# A nanobody against ribosomal protein uL11, one side chain at a time

How do you grip a surface that offers so few large side chains? Our site, on the large ribosomal subunit protein uL11 from Aeropyrum, pairs a helix face rich in glycine, serine and threonine with a loop that exposes its backbone. A binder has to fit closely against the first and satisfy the polar groups of the second.

Here is the target: MVKGSQVKPSTTELLLKAVSAKAPSGDPIHQKIGDLPFEKIVEIAIEKKPDLLAKTLKAAVKTILGSARSIGVTVDGKDPKEVTRQVDEGVYDAVLAKYEEKWEEAEG

And here is our starting nanobody: QVQLVESGGGLVRTGGSLRLSCAASGSISSDYFLKWYRQAPGLQREWIATIFEGYPPVYASSVEGRFTGSRENEETVYLYLNNLEPEDTAVYYCEVFDAATQESYWGQGTQVTVSS

Computed backbone of the complex, before any changes:
């Protein structure tokens, strides 16, 4: 088995697979393509750690939320812009704490 | 700060073609999304195309089949306008959204005028 020769999926590809959508939205204000739980955003952020510039889990999660916003994916039934604000306000801190060890152990 | 400059607009006859470009000056993170909009006099700004990294572009129905977007490199994106009609007359803008910073950047626009 050849390890280390795999093609890395883009954030857009991971989000599309997670919502089972065939294509991203080009006009996300007027066309949504699916919804994800916040924990799925966290899981994607951890998977993408090596490719992100973010130094903390919270920053990585906000990057994934930005991508979700751009392609028409909502999170917990809300616009990712609102979820990002809630992350900054500490609303999701308890959830993020559950994943901090996985984040630290992830390569990247 | 990212600065965007649209160019390539001009006066063209019905049925003509133009190539618009959106060029960034400055650093942009690897996760950005580029959209094209246009605004005709007296109308609201209209989304017309989105250029994705790693996925085919998506177009508004009003331009699908006539306009083609492509990414030249990490700093320049083109929009090819074919079979232009007077109704395509507008100022064309690009927007770049940086997912990492969650900031939007806009150009000043480039005028496209289609004469009959």
């Amino acid at each position: 088995m050849v390890k280390g020769s795999q093609v890395k999926p883009s954030t857009t590809e991971l989000l599309l697979k997670a919502v089972s959508a065939k294509a991203p939205s080009g006009d996300p204000i007027h066309q949504k393509i699916g919804d994800l739980p916040f924990e799925k955003i966290v899981e994607i952020a951890i998977e993408k750690k090596p490719d992100l510039l973010a130094k903390t889990l919270k920053a990585a999660v906000k990057t994934i939320l930005g991508s979700a916003r751009s392609i028409g994916v909502t999170v917990d039934g809300k616009d990712p812009k609102e979820v990002t604000r809630q992350v900054d306000e500490g609303v999701y801190d308890a959830v993020l704490a559950k994943y901090e060890e996985k984040w630290e152990e992830a390569e990247g | 700060q990212v600065q965007l400059v649209e160019s390539g607009g001009g006066l063209v006859r019905t049925g003509g073609s133009l190539r618009l470009s959106c060029a960034a000056s400055g650093s942009i993170s690897s996760d950005y999304f580029l959209k094209w909009y246009r605004q005709a006099p007296g109308l609201q700004r209209e989304w017309i195309a989105t250029i994705f990294e790693g996925y085919p572009p998506v177009y508004a129905s009003s331009v699908e089949g006539r306009f083609t977007g492509s990414r030249e490199n990490e700093e320049t994106v083109y929009l090819y306008l074919n079979n232009l009609e007077p109704e395509d007359t507008a100022v064309y803008y690009c927007e770049v959204f940086d997912a990492a910073t969650q900031e939007s950047y806009w150009g000043q626009g480039t005028q496209v005028t289609v004469s009959s």

Every structure and binding effect here is predicted by computation, and none is measured at the bench. Numbering runs sequentially along each chain, without an antibody scheme.

At the start, the binder's K35, W47, T50 and V58 gather around G26 in the target loop, with binder F52 and Y55 beside target P24. The binder's F33, F97, A99 and Q102 cover the helix around target G66. Each variant is built on the best design so far, the current lead, and compared with it.

## K35F

We begin in CDR1, where K35 hydrogen-bonds to the backbone of target G26. With phenylalanine there, the variant ranks far worse. No reliable pose emerges, so we can only infer that a bulky ring with no donor suits this polar spot poorly.

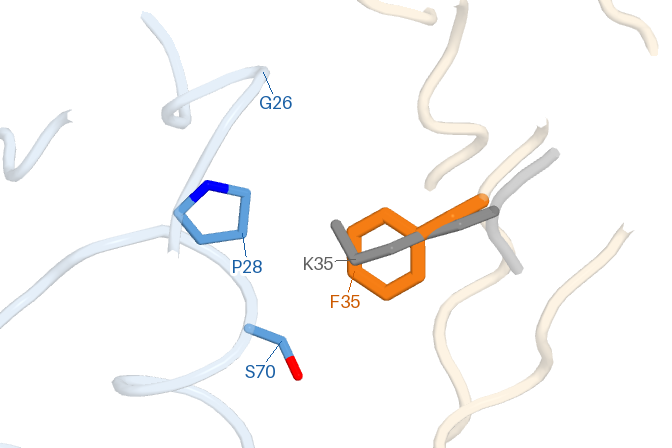
K35F near target G26, P28 and S70, with the old side chain in gray, the new one in orange and target residues in blue. Here and below, any dashes link polar atoms that lie close in one sampled model; the description keeps to bonds found in a majority of the models.

## D31E

Also in CDR1, D31 only grazes target T11, L52 and T63. Lengthen it to glutamate, and the nanobody is predicted to bind better. E31 hydrogen-bonds to T11 and rests against L52 and T63. The charge is unchanged, so the extra reach is the likely benefit. We carry E31 forward in the current lead.

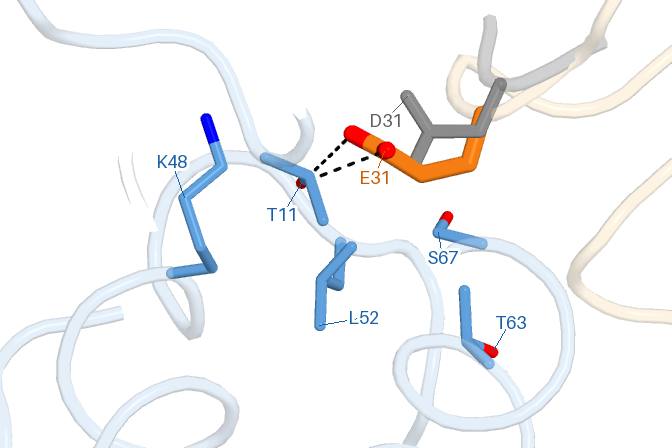
D31E among target T11, K48, L52, T63 and S67.

## A99V

In CDR3, A99 lies against target G66, and valine adds a branch to it. The modelled interface deteriorates sharply, leaving no trustworthy pose. Glycine lets a partner come very close to a helix, so there is probably little spare room here.

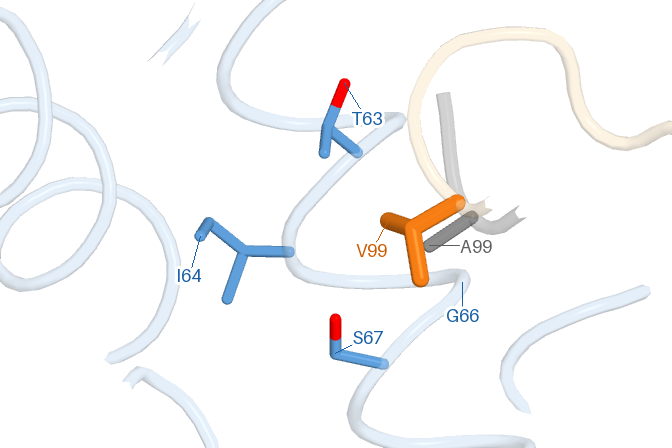
A99V laid onto the earlier design's pose, beside target T63, I64, G66 and S67.

## F97S

Nearby in CDR3, F97 covers target G66 and R69. Swapping it for serine gives what is expected to be a much weaker binder. S97 just brushes target S70, and although binder A99 gains contact with target S67, binder K35 loses its bond to the loop. Serine presumably leaves bare the patch of helix that the ring covers.

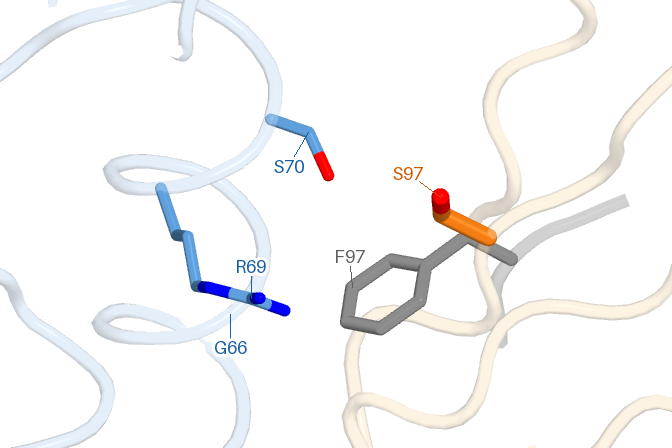
F97S facing target G66, R69 and S70.

## Y55D

Over in CDR2, Y55 touches target L16, A23 and P24 and hydrogen-bonds to the backbone of K22. We make it aspartate, and the variant ranks about the same, so the current lead stays.

D55 bonds to target S10 but sits near the like charge of E13. Binder V58 picks up target P24, and binder F97 picks up S70. Meanwhile the binder's K35 and T50 lose their bonds to G26, and its W47 leaves target D27. The gains and losses may simply cancel.

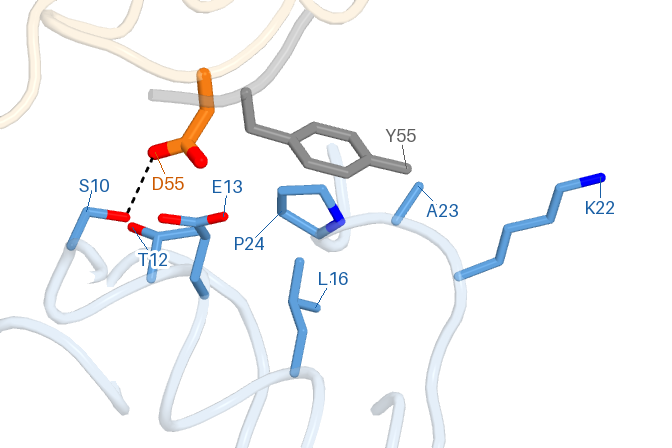
Y55D with target S10, E13, L16, K22, A23 and P24.

## A99I

Back to A99, whose methyl group meets target G66, and this time we put in isoleucine. The variant is predicted to bind far worse and cannot be placed with confidence. As with valine, a branched side chain probably holds CDR3 off the helix.

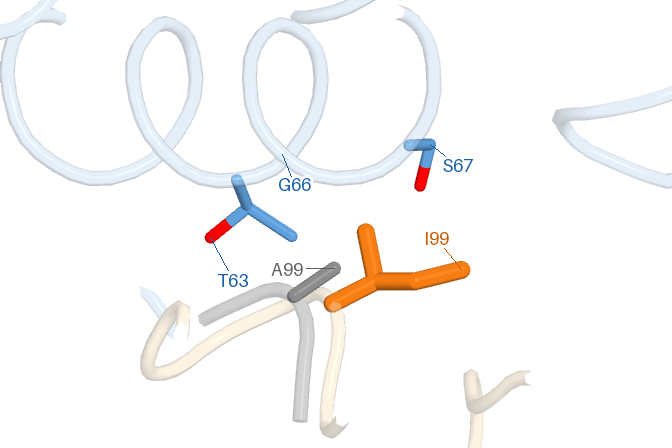
A99I laid onto the earlier design's pose, near target T63, G66 and S67.

## F52W

F52 in CDR2 sits against target P24 and I71. When it becomes tryptophan, the modelled interface deteriorates badly. W52 keeps P24 but trades I71 for T12, and binder V58 also reaches P24. The binder's K35 and W47 lose their bonds to target G26, and W47 loses D27. The larger ring seems to shift how the nanobody sits on the loop.

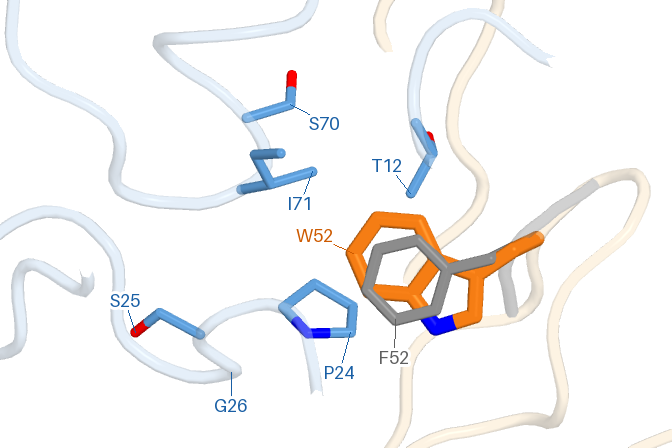
F52W amid target T12, P24, G26 and I71.

## Y55G

What if Y55 becomes glycine, giving up the side chain that meets target L16, K22, A23 and P24? This variant ranks far worse. G55 makes no lasting contact, binder K35 and T50 let go of target G26, and binder W47 loses D27. Aspartate shares those losses at the loop without the penalty, so the difference may be that glycine brings no new contacts and loosens CDR2.

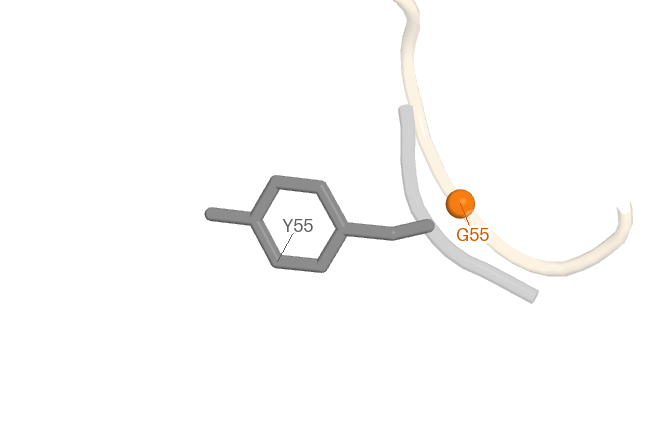
Y55G with the old binder laid onto the new pose and no target residue close enough to draw.

## G54P

Its CDR2 neighbour G54 has no stable contact with the target. With proline there, we have what is expected to be a far weaker binder. P54 makes no stable contact either, and binder K35 loses its bond to target G26. The contacts explain little, but proline may forbid a backbone shape that this turn needs.

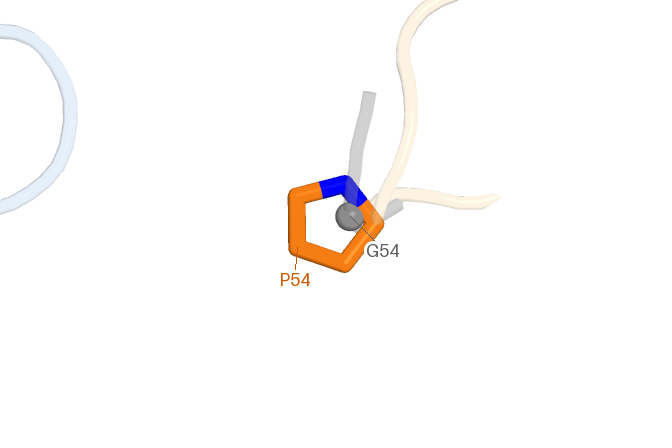
G54P with the old binder laid onto the new pose and no target residue within drawing range.

## Q102I

Q102 in CDR3 hydrogen-bonds to the target's K62 backbone and to T84, while resting on G66 and T84. Isoleucine in its place is predicted to bind much worse, and no dependable pose results. A branched hydrocarbon cannot replace the amide's hydrogen bonds, which is a likely cause.

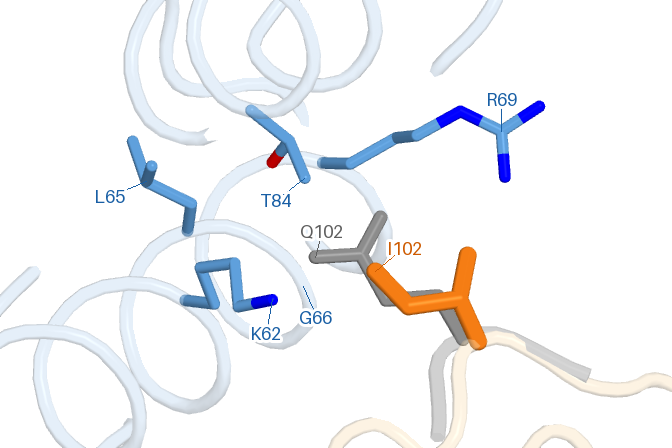
Q102I beside target K62, L65, G66, R69 and T84.

## Y55Q

Now glutamine replaces Y55, the ring against target L16 and the stretch from K22 to P24. The ranking is essentially unchanged, and we keep tyrosine. Q55 retains only the contact with L16, which suggests that an aromatic ring is optional here.

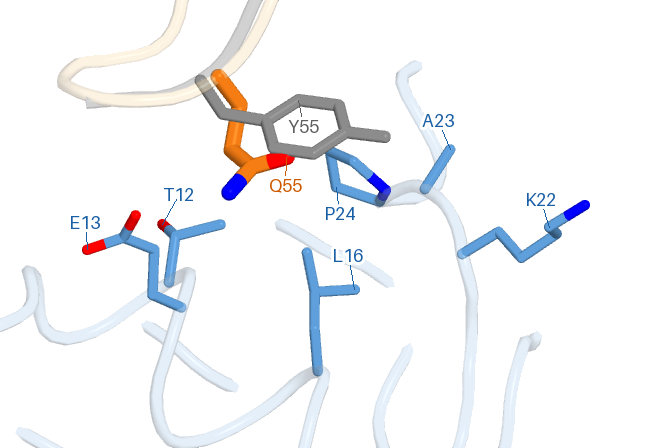
Y55Q near target L16, K22, A23 and P24.

## F97L

Leucine is next at F97, the binder's cover for target G66 and R69. The modelled interface deteriorates severely. L97 meets target S70 instead, while binder K35 and T50 lose their bonds to G26 and binder W47 parts from D27. Taken with serine, this suggests that the helix needs a broad, flat ring, beyond mere hydrophobicity.

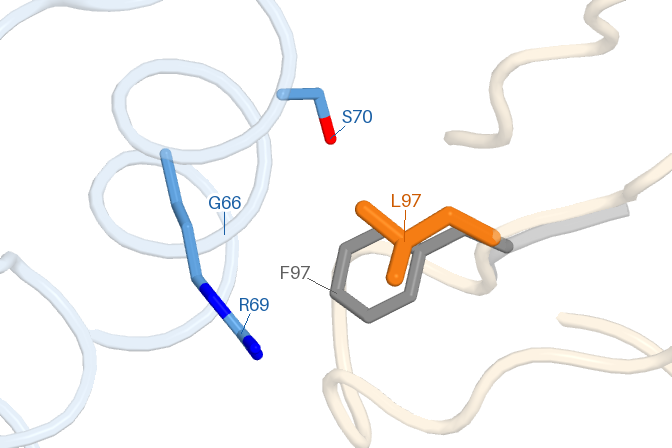
F97L opposite target G66, R69 and S70.

## K35F with E31 in place

Phenylalanine again replaces K35 and its bond to the target's G26 backbone, now in the lead carrying E31. Once more it ranks far worse. This time we have a pose, in which F35 only skims target S70. Binder G54 gains a backbone bond to target S10, but binder T50 and W47 lose their respective contacts with G26 and D27. The ring appears to unsettle its neighbours on the loop.

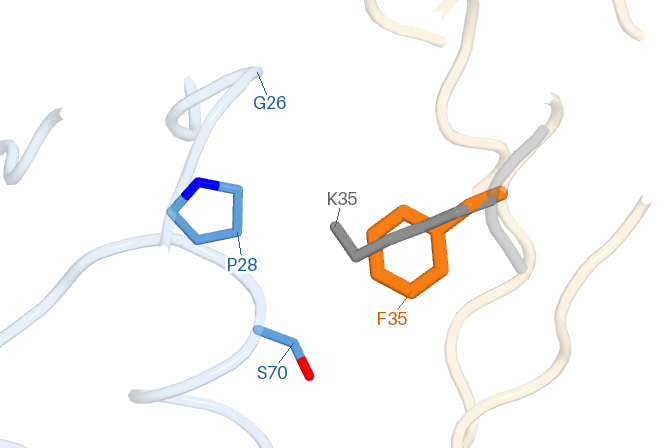
K35F alongside target G26, P28 and S70.

## K35S

Suppose we trade the same lysine, with its bond to target G26, for a small, polar serine. The variant is predicted to bind worse, though the drop is smaller than with phenylalanine. S35 has no lasting contact, and binder T50 and W47 suffer the same losses. Serine is probably too short to reach the loop.

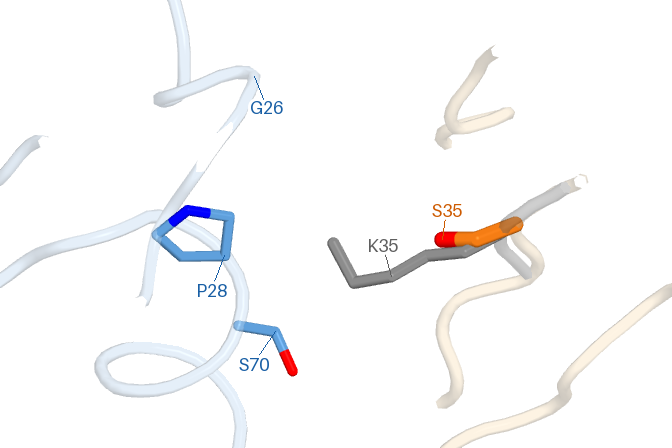
K35S with target G26, P28 and S70.

## Q102P

Proline now takes the place of Q102, which links CDR3 to target K62, G66 and T84. This is expected to be a weaker binder. P102 holds no steady contact, again pointing to the value of the amide. The contacts do not tell us why proline costs less than isoleucine.

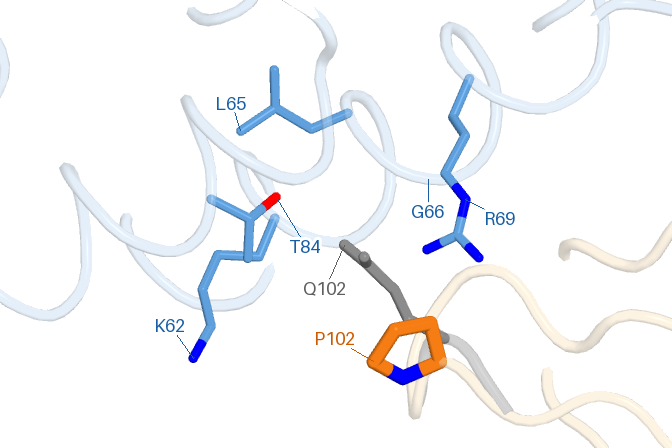
Q102P near target K62, L65, G66, R69 and T84.

## F33Y

F33 in CDR1 lies across target S67, S70 and I71, and tyrosine adds a hydroxyl to it. Predicted binding holds about level, so the swap is not kept. Y33 preserves the packing and adds hydrogen bonds to target T12 and S67. Those bonds may only repay the cost of taking the hydroxyl out of water.

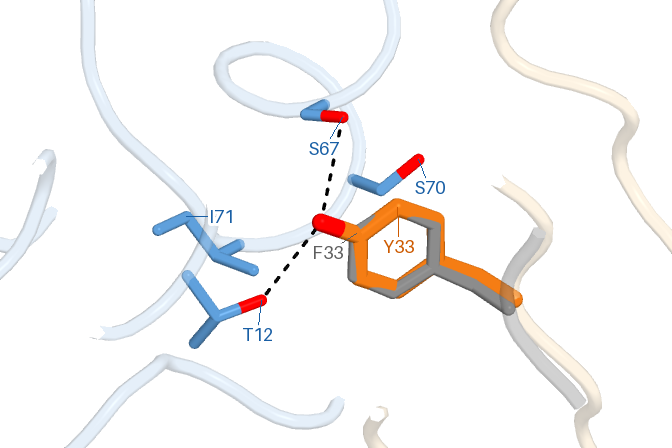
F33Y against target T12, S67, S70 and I71.

## V58K

In CDR2, V58 touches target G26. Change it to lysine, and the variant ranks better, becoming the current lead with both E31 and K58. The lysine touches the same G26, so the contacts do not explain the gain. Attraction to the target's nearby D27 is conceivable, but no salt bridge appears.

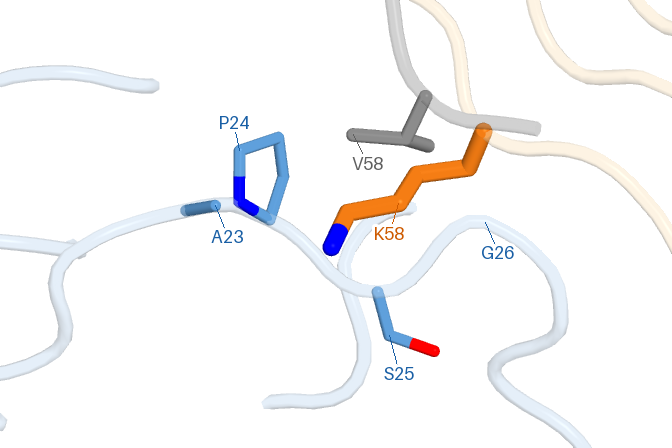
V58K beside target A23, P24, S25 and G26.

## Y55W

In this lead, binder Y55 rests on target T12, L16 and P24, and we enlarge it to tryptophan. The modelled interface deteriorates, so tyrosine stays. W55 spreads over target L16, K22, A23 and P24, but binder E31 loses a bond to target S67 and binder F52 loses contact with G26. Accommodating the bigger ring may pull other residues out of place.

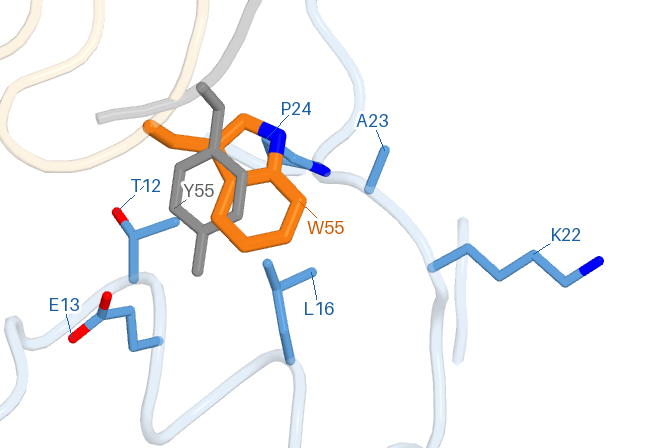
Y55W among target T12, L16, K22, A23 and P24.

## D31E+V58K and what this target wants

The best design overall is D31E+V58K, which ranks far better than the start and has a confidently predicted interface.

Its sequence is: QVQLVESGGGLVRTGGSLRLSCAASGSISSEYFLKWYRQAPGLQREWIATIFEGYPPKYASSVEGRFTGSRENEETVYLYLNNLEPEDTAVYYCEVFDAATQESYWGQGTQVTVSS

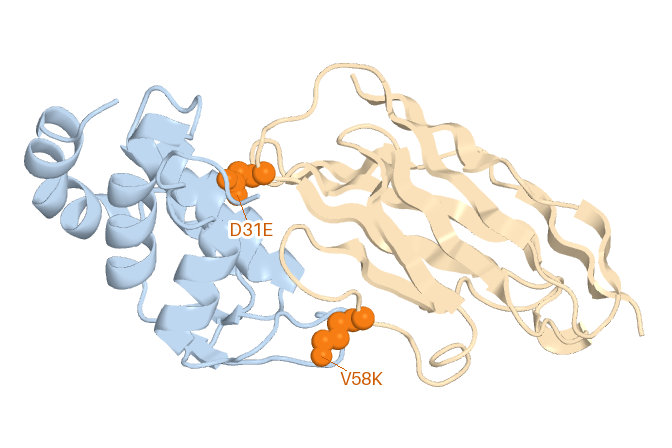
The whole final complex, with the target in pale blue, the binder in pale orange and the D31E+V58K side chains as orange spheres.

Along the target helix, the predictions favor a close fit. That means a flat ring at binder position 97, a small alanine at 99, and a glutamine at 102, which in the final model bonds to target K62, R69 and T84. Phenylalanine or tyrosine serves at 33, and glutamate at 31 has the reach to bond to target T11 and S67.

At the target loop, they favor keeping the binder's W47 and T50 bonded to the G26 backbone, with phenylalanine at 52 and lysine at 58. Lysine also beats both alternatives tried at 35, although its bond to G26 is not among the final contacts. Position 55 accepts tyrosine, glutamine or aspartate, but fares worse with glycine or tryptophan.

The predictions argue against added bulk at 52 or 99, proline at 54, and giving up the ring at 97 or the amide at 102. Many of the losing swaps also disturb the binder's hold around target G26, some from across the interface, so whenever you change a residue, check what happens to that loop.